User: The target is a STAS domain-containing protein from Planctomycetaceae.
Target sequence: MSTLQCTEPQTSLRVIELLSLPSEEIDAQFRQMEEVEIIDFGHVESVTSWFIASLAKSLLERTSSSPELQIVSTTDQVQRTLTACGLSEFIN
Starting antibody Fv, numbered sequentially along each chain: VH: QVQLVQSGAEVKKPGASVKVSCKASGYTFTSYIMHWVRQAPGQGLEWMGNILLFFGFTNYAEKFKNRVTMTRDTSISTAYMELSRLRSDDTAVYYCARNSKDISLLYWGQGTLVTVSS VL: DIVMTQSPLSLPVTPGEPASISCRSSQNLDTRNGNKRLEWYLQKPGQSPQLLIYKASNRASGVPDRFSGSGSGTDFTLKISRVEAEDVGVYYCFQSRRKQKTFGQGTKVEIK

Reply: All structures and effects here are predictions, with no binding measurements behind them.

User: With H: and L: marking heavy- and light-chain residues, and target residues unprefixed, does L:R97Q predict a stronger binder, a weaker binder or no change?

Reply: A stronger binder, which becomes the best design so far. In CDR-L3, the arginine makes a salt bridge with E37 and a backbone hydrogen bond with E68, whereas the glutamine has no lasting contact. H:F57 also shifts from L60 to A53. These contacts do not explain the gain.

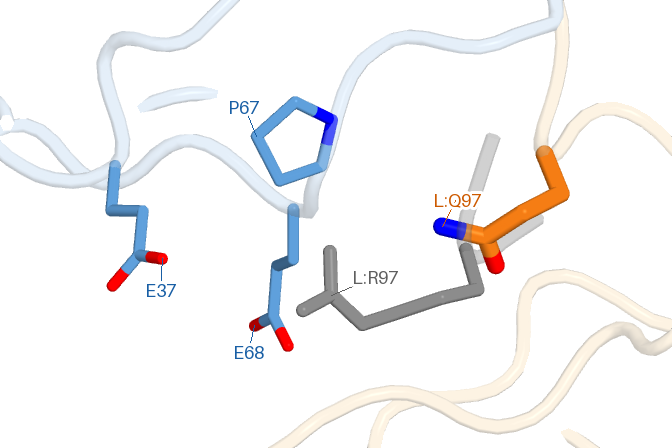
L:R97Q near E37, P67 and E68, with the old side chain gray, the new one orange and target residues blue. Here and below, any dashes link polar atoms that lie close in one sampled model; the text goes by what most predictions agree on, which may be fewer bonds.

User: Would adding H:L52V be expected to bind less well than the best design so far?

Reply: Yes, less well, so the leucine stays. This CDR-H2 residue rests against G86 and L87, while valine touches L60 instead. The shorter, beta-branched side chain probably fits this site less snugly.

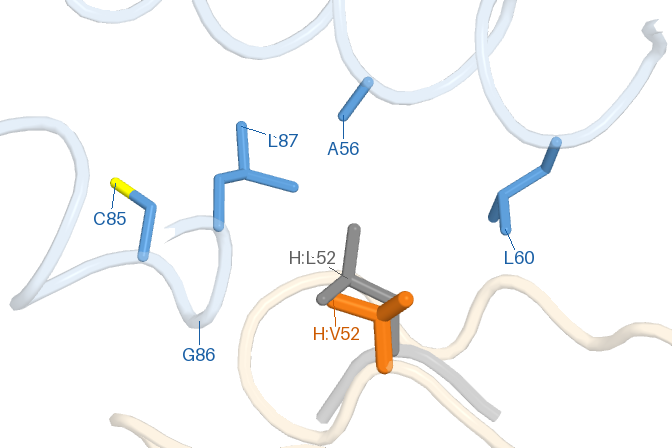
H:L52V with A56, L60, C85, G86 and L87.

User: Is predicted binding enhanced by L:R37K?

Reply: No, it is essentially unaltered, and the swap is not kept. Both side chains form a salt bridge from CDR-L1 to E89, suggesting that either positive group serves.

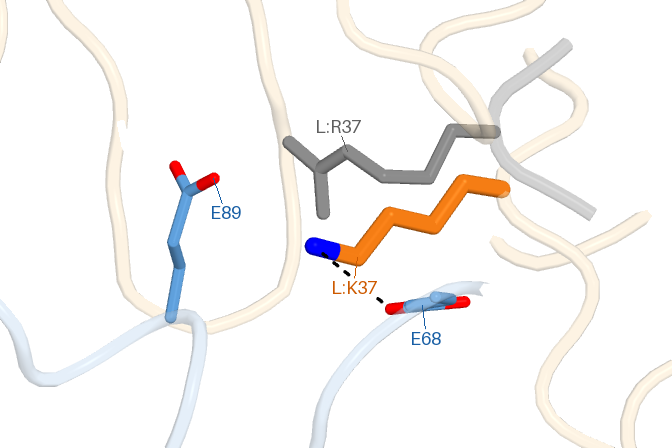
L:R37K with E68 and E89.

User: Does L:G34R strengthen the modelled hold on the target?

Reply: No, it stays roughly where it is, so the glycine remains. Neither residue makes a persistent target contact from this part of CDR-L1, so the added charge has no partner in this pose.

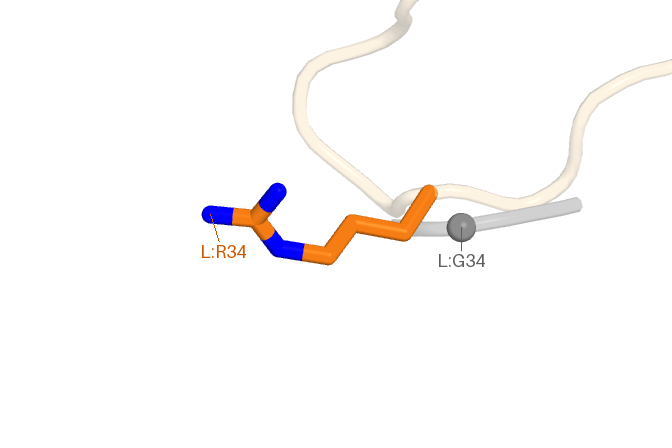
L:G34R, with no target residue close enough to draw.

User: Is the pair H:S100N and L:R98P a predicted gain, a loss or neutral?

Reply: A loss, and both are dropped. In CDR-H3, the serine grazes E89 and the asparagine has no stable contact. In CDR-L3, the arginine lies against S64 and hydrogen-bonds to its backbone, while proline only brushes R62. H:N99 also loses its hydrogen bond to E89. This step cannot separate the two swaps' effects.

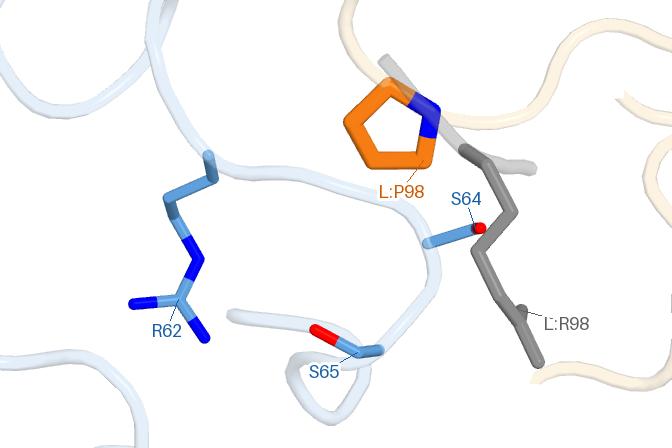
L:R98P with R62, S64 and S65.

User: True or false: L:T31S would cost some predicted binding.

Reply: False; binding is retained, though the swap is not adopted. Both residues sit against E68 and hydrogen-bond to it from CDR-L1, so threonine's extra methyl seems dispensable.

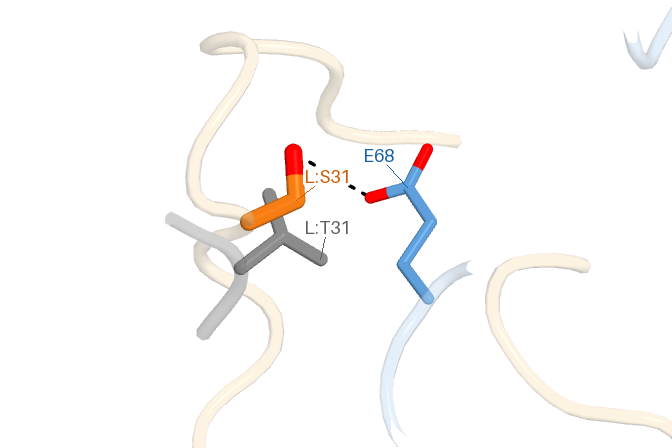
L:T31S with E68.

User: Where do the predictions put L:N35K with L:R37K: stronger, weaker or no change?

Reply: No change, and neither is kept. At L:35 in CDR-L1, asparagine skims E68 and N92, and lysine adds only a glancing touch on I91, forming no salt bridge. L:K37 preserves the bridge to E89.

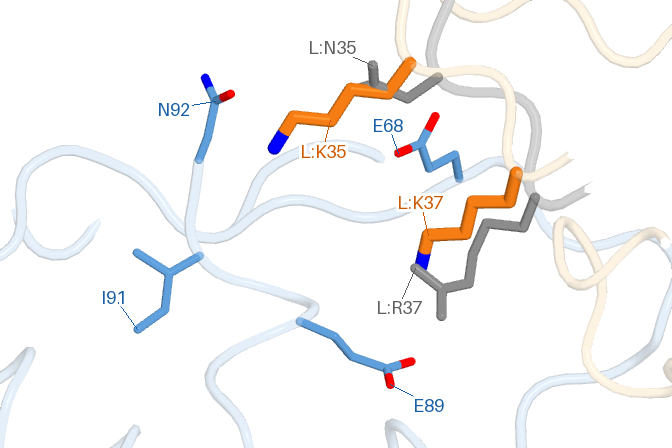
L:N35K and L:R37K with E68, E89, I91 and N92.

User: Would H:F57W be expected to bind less well than the best design so far?

Reply: Yes, less well, so the phenylalanine stays. From CDR-H2 it covers A53, A56 and K57 on a target helix. Tryptophan covers A56, K57 and L60 and hydrogen-bonds to the backbone of A53. The contacts offer no clear reason for the loss, though the larger ring may sit less comfortably.

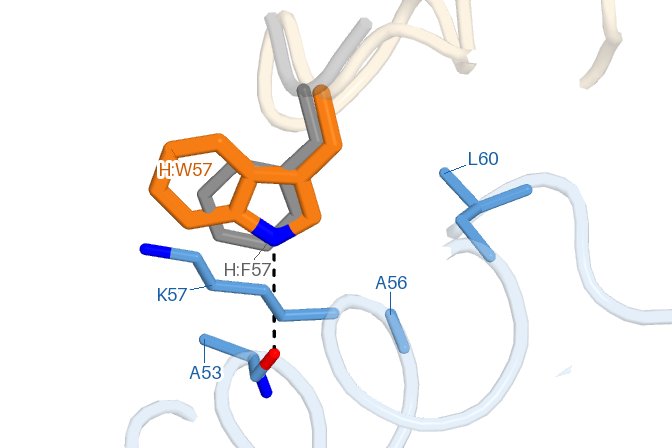
H:F57W with A53, A56, K57 and L60.

User: Does H:F55L enhance computed binding?

Reply: No, it diminishes it, and the swap is discarded. This CDR-H2 phenylalanine spans I52, A53, A56 and C85, while leucine reaches only A53. A broad ring appears to cover this nonpolar patch between helices better.

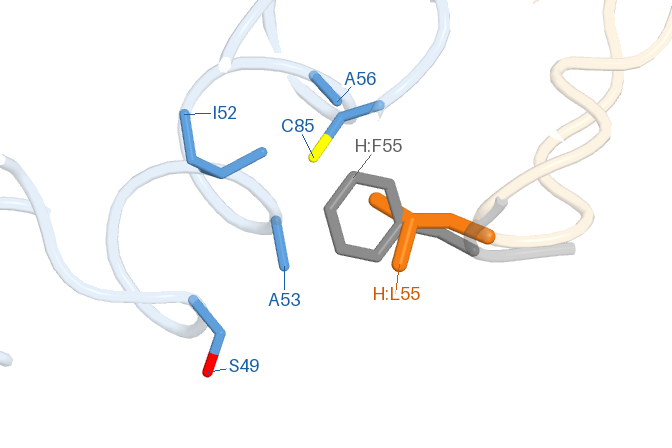
H:F55L with S49, I52, A53, A56 and C85.

User: Is L:R98F predicted to tighten the hold?

Reply: No, binding stays about level, so the arginine remains. Its packing and hydrogen bond at S64 give way to light contact with S64, S65 and S66. That hydrogen bond apparently matters little, and the polar loop offers a ring little to grip.

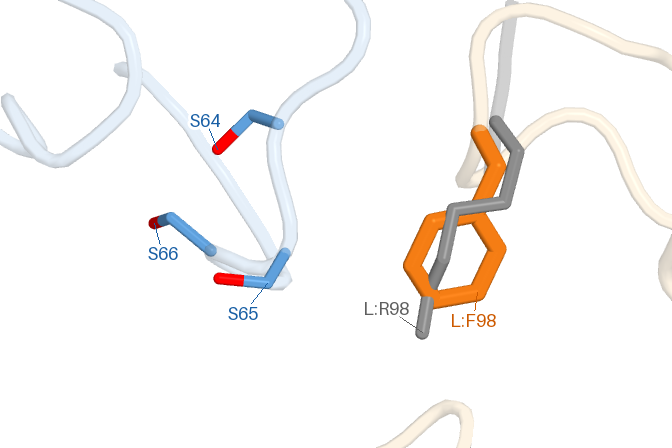
L:R98F with S64, S65 and S66.

User: How do the predictions label H:L52P: gain, loss or neutral?

Reply: A large loss, and it is dropped. Leucine contacts G86 and L87, but with proline no reliable binding pose emerges. Proline has less reach and restricts the backbone, which may distort CDR-H2.

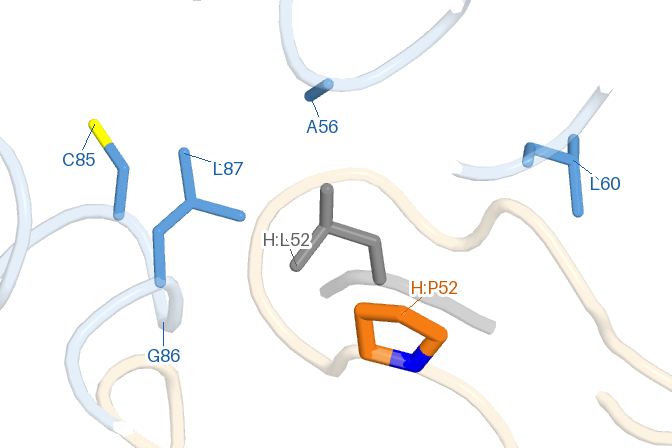
H:L52P with A56, L60, C85, G86 and L87.

User: True or false: H:I33F gives up some modelled binding.

Reply: False; it gains binding and joins L:R97Q in the best design so far. In CDR-H1, isoleucine only grazes G86 and E89, whereas phenylalanine presses against L60 and E89. The ring plausibly fills spare room beside the hydrophobic L60, although H:L52 loses contact with L87.

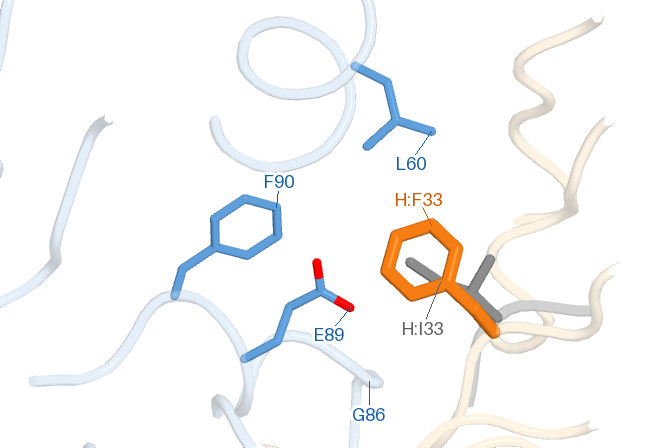
H:I33F with L60, G86, E89 and F90.

User: Do H:L52W and H:K101R together predict stronger binding, weaker binding or no change?

Reply: Much weaker binding, so neither is kept. Beforehand, H:L52 rests on L60 and G86, and H:K101 in CDR-H3 hydrogen-bonds to the backbones of S88 and I91. Afterwards there is no trustworthy pose. Tryptophan may crowd its site, or arginine may suit those backbone groups poorly; either or both could be responsible.

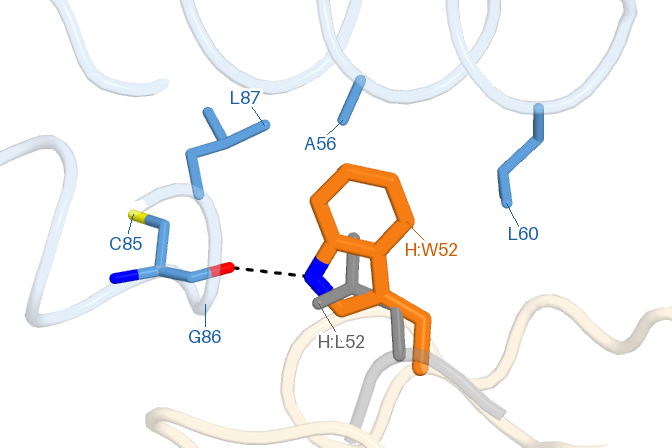
H:L52W with A56, L60, C85, G86 and L87.

User: Would L:G34R with L:R98P be expected to bind less well than the best design so far?

Reply: No, it would bind better, and both swaps are carried forward. The pose shifts. L:R34 forms a salt bridge with E68 where glycine has no contact. L:P98 nestles against L60, R62 and F90, where arginine merely brushes S64. H:N59 gains a hydrogen bond to the backbone of L60, while H:F33 and H:N99 let go of E89.

Earlier, L:G34R alone is neutral and L:R98P is part of a losing pair. The benefit may depend on their combination or on H:F33, so neither earns sole credit.

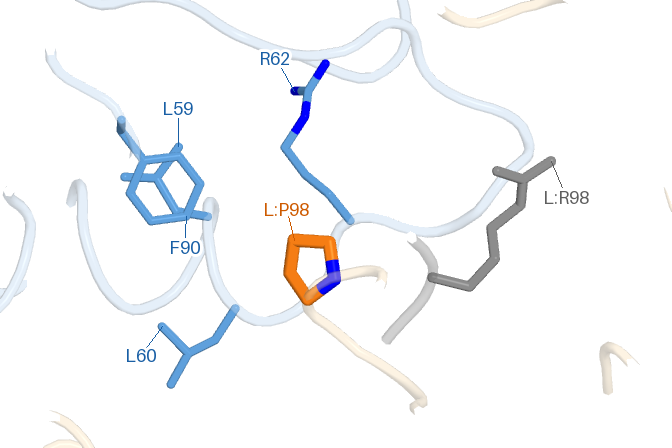
L:R98P with L59, L60, R62 and F90, the old binder laid onto the new pose.

User: Is predicted binding enhanced by L:R37Q with L:P98K?

Reply: No, it is diminished, and both are set aside. Neutral glutamine loses the arginine's salt bridges to E68 and E89. Lysine bridges to E68 but gives up the proline's packing on L60, R62 and F90. The pose shifts too, and either lost set of contacts could account for the drop.

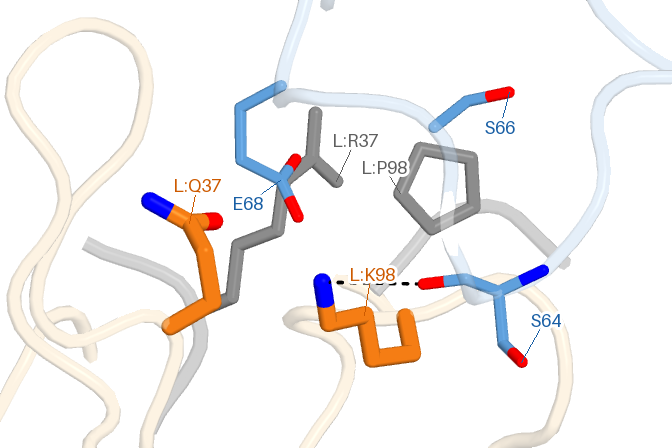
L:P98K and L:R37Q with S64, S66 and E68, the old binder laid onto the new pose.

User: Does H:F55M strengthen the computed hold?

Reply: No, binding gets far weaker, so the phenylalanine stays. Methionine keeps I52 and A53 but misses A56 and C85, and both H:N59 and L:P98 lose contact with L60. As with leucine, being hydrophobic seems insufficient without the ring's breadth.

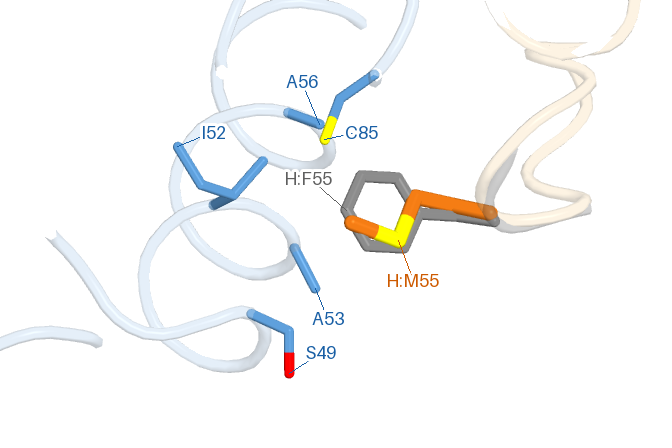
H:F55M with S49, I52, A53, A56 and C85.

User: Is L:R32K modelled as a gain, a loss or neutral?

Reply: Neutral, and it is not adopted. From CDR-L1, both residues bridge to E35 and lean on P67. Lysine trades a hydrogen bond to the backbone of S65 for a salt bridge to E37, apparently an even exchange.

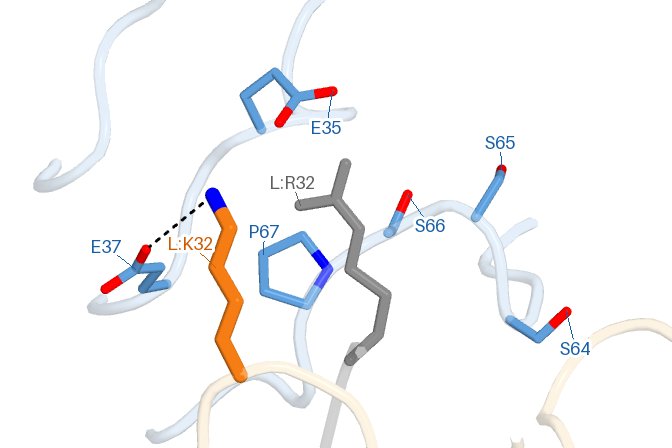
L:R32K with E35, E37, S64, S65, S66 and P67.

User: True or false: H:K101V would cost predicted binding.

Reply: True, a great deal is lost, so the lysine stays. Its hydrogen bonds to the backbones of S88 and I91 disappear, leaving valine against E89, and L:R37 loses both salt bridges. Lysine's long reach and amino group probably anchor CDR-H3 at this helix end, which a short nonpolar side chain cannot do.

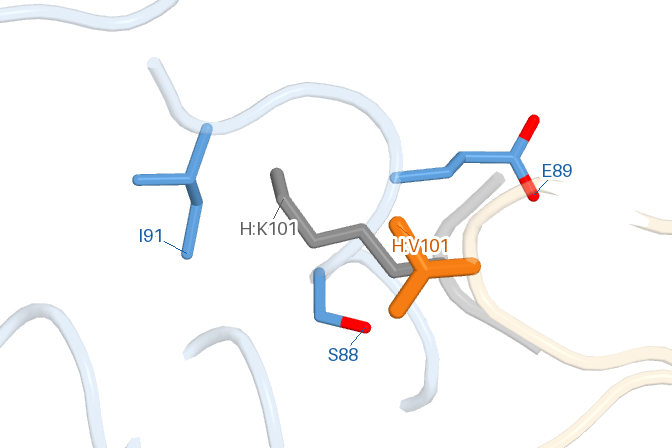
H:K101V with S88, E89 and I91.

User: Which design is best overall?

Reply: The one carrying H:I33F, L:G34R, L:R97Q and L:R98P. It is predicted to bind far better than the start, with a confidently modelled interface.
Its sequence: VH: QVQLVQSGAEVKKPGASVKVSCKASGYTFTSYFMHWVRQAPGQGLEWMGNILLFFGFTNYAEKFKNRVTMTRDTSISTAYMELSRLRSDDTAVYYCARNSKDISLLYWGQGTLVTVSS VL: DIVMTQSPLSLPVTPGEPASISCRSSQNLDTRNRNKRLEWYLQKPGQSPQLLIYKASNRASGVPDRFSGSGSGTDFTLKISRVEAEDVGVYYCFQSQPKQKTFGQGTKVEIK

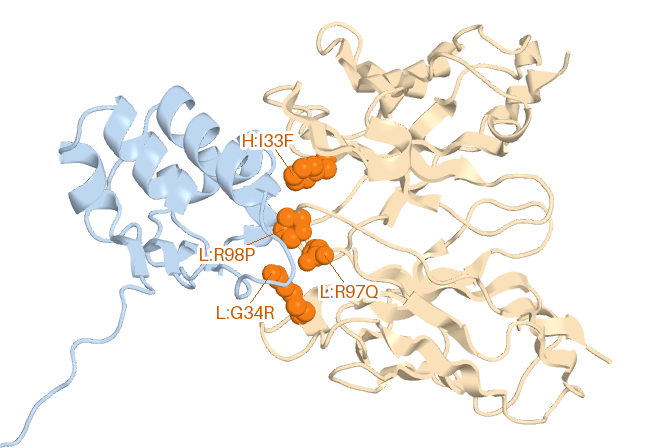
The whole final complex, with the target pale blue, the binder pale orange and side chains that differ from the start as orange spheres.

User: What does this target want from a binder?

Reply: The predictions favor well-fitted nonpolar side chains over its helices: phenylalanine at H:55 across I52, A53, A56 and C85, phenylalanine at H:57 along the same helix face, and leucine at H:52 with phenylalanine at H:33 against L60. They also favor lysine at H:101 for the backbones of S88 and I91.

On the light chain, they favor positive charges facing E35, E68 and E89, with arginine or lysine serving at L:32 and, in the earlier pose, at L:37. Glutamine is preferred to arginine at L:97 and ends up against T63 and S64. Proline at L:98 and arginine at L:34 are supported as a pair.

They disfavor leucine or methionine at H:55, tryptophan at H:57, valine or proline at H:52, and valine at H:101. Added charge without a partner brings no predicted benefit.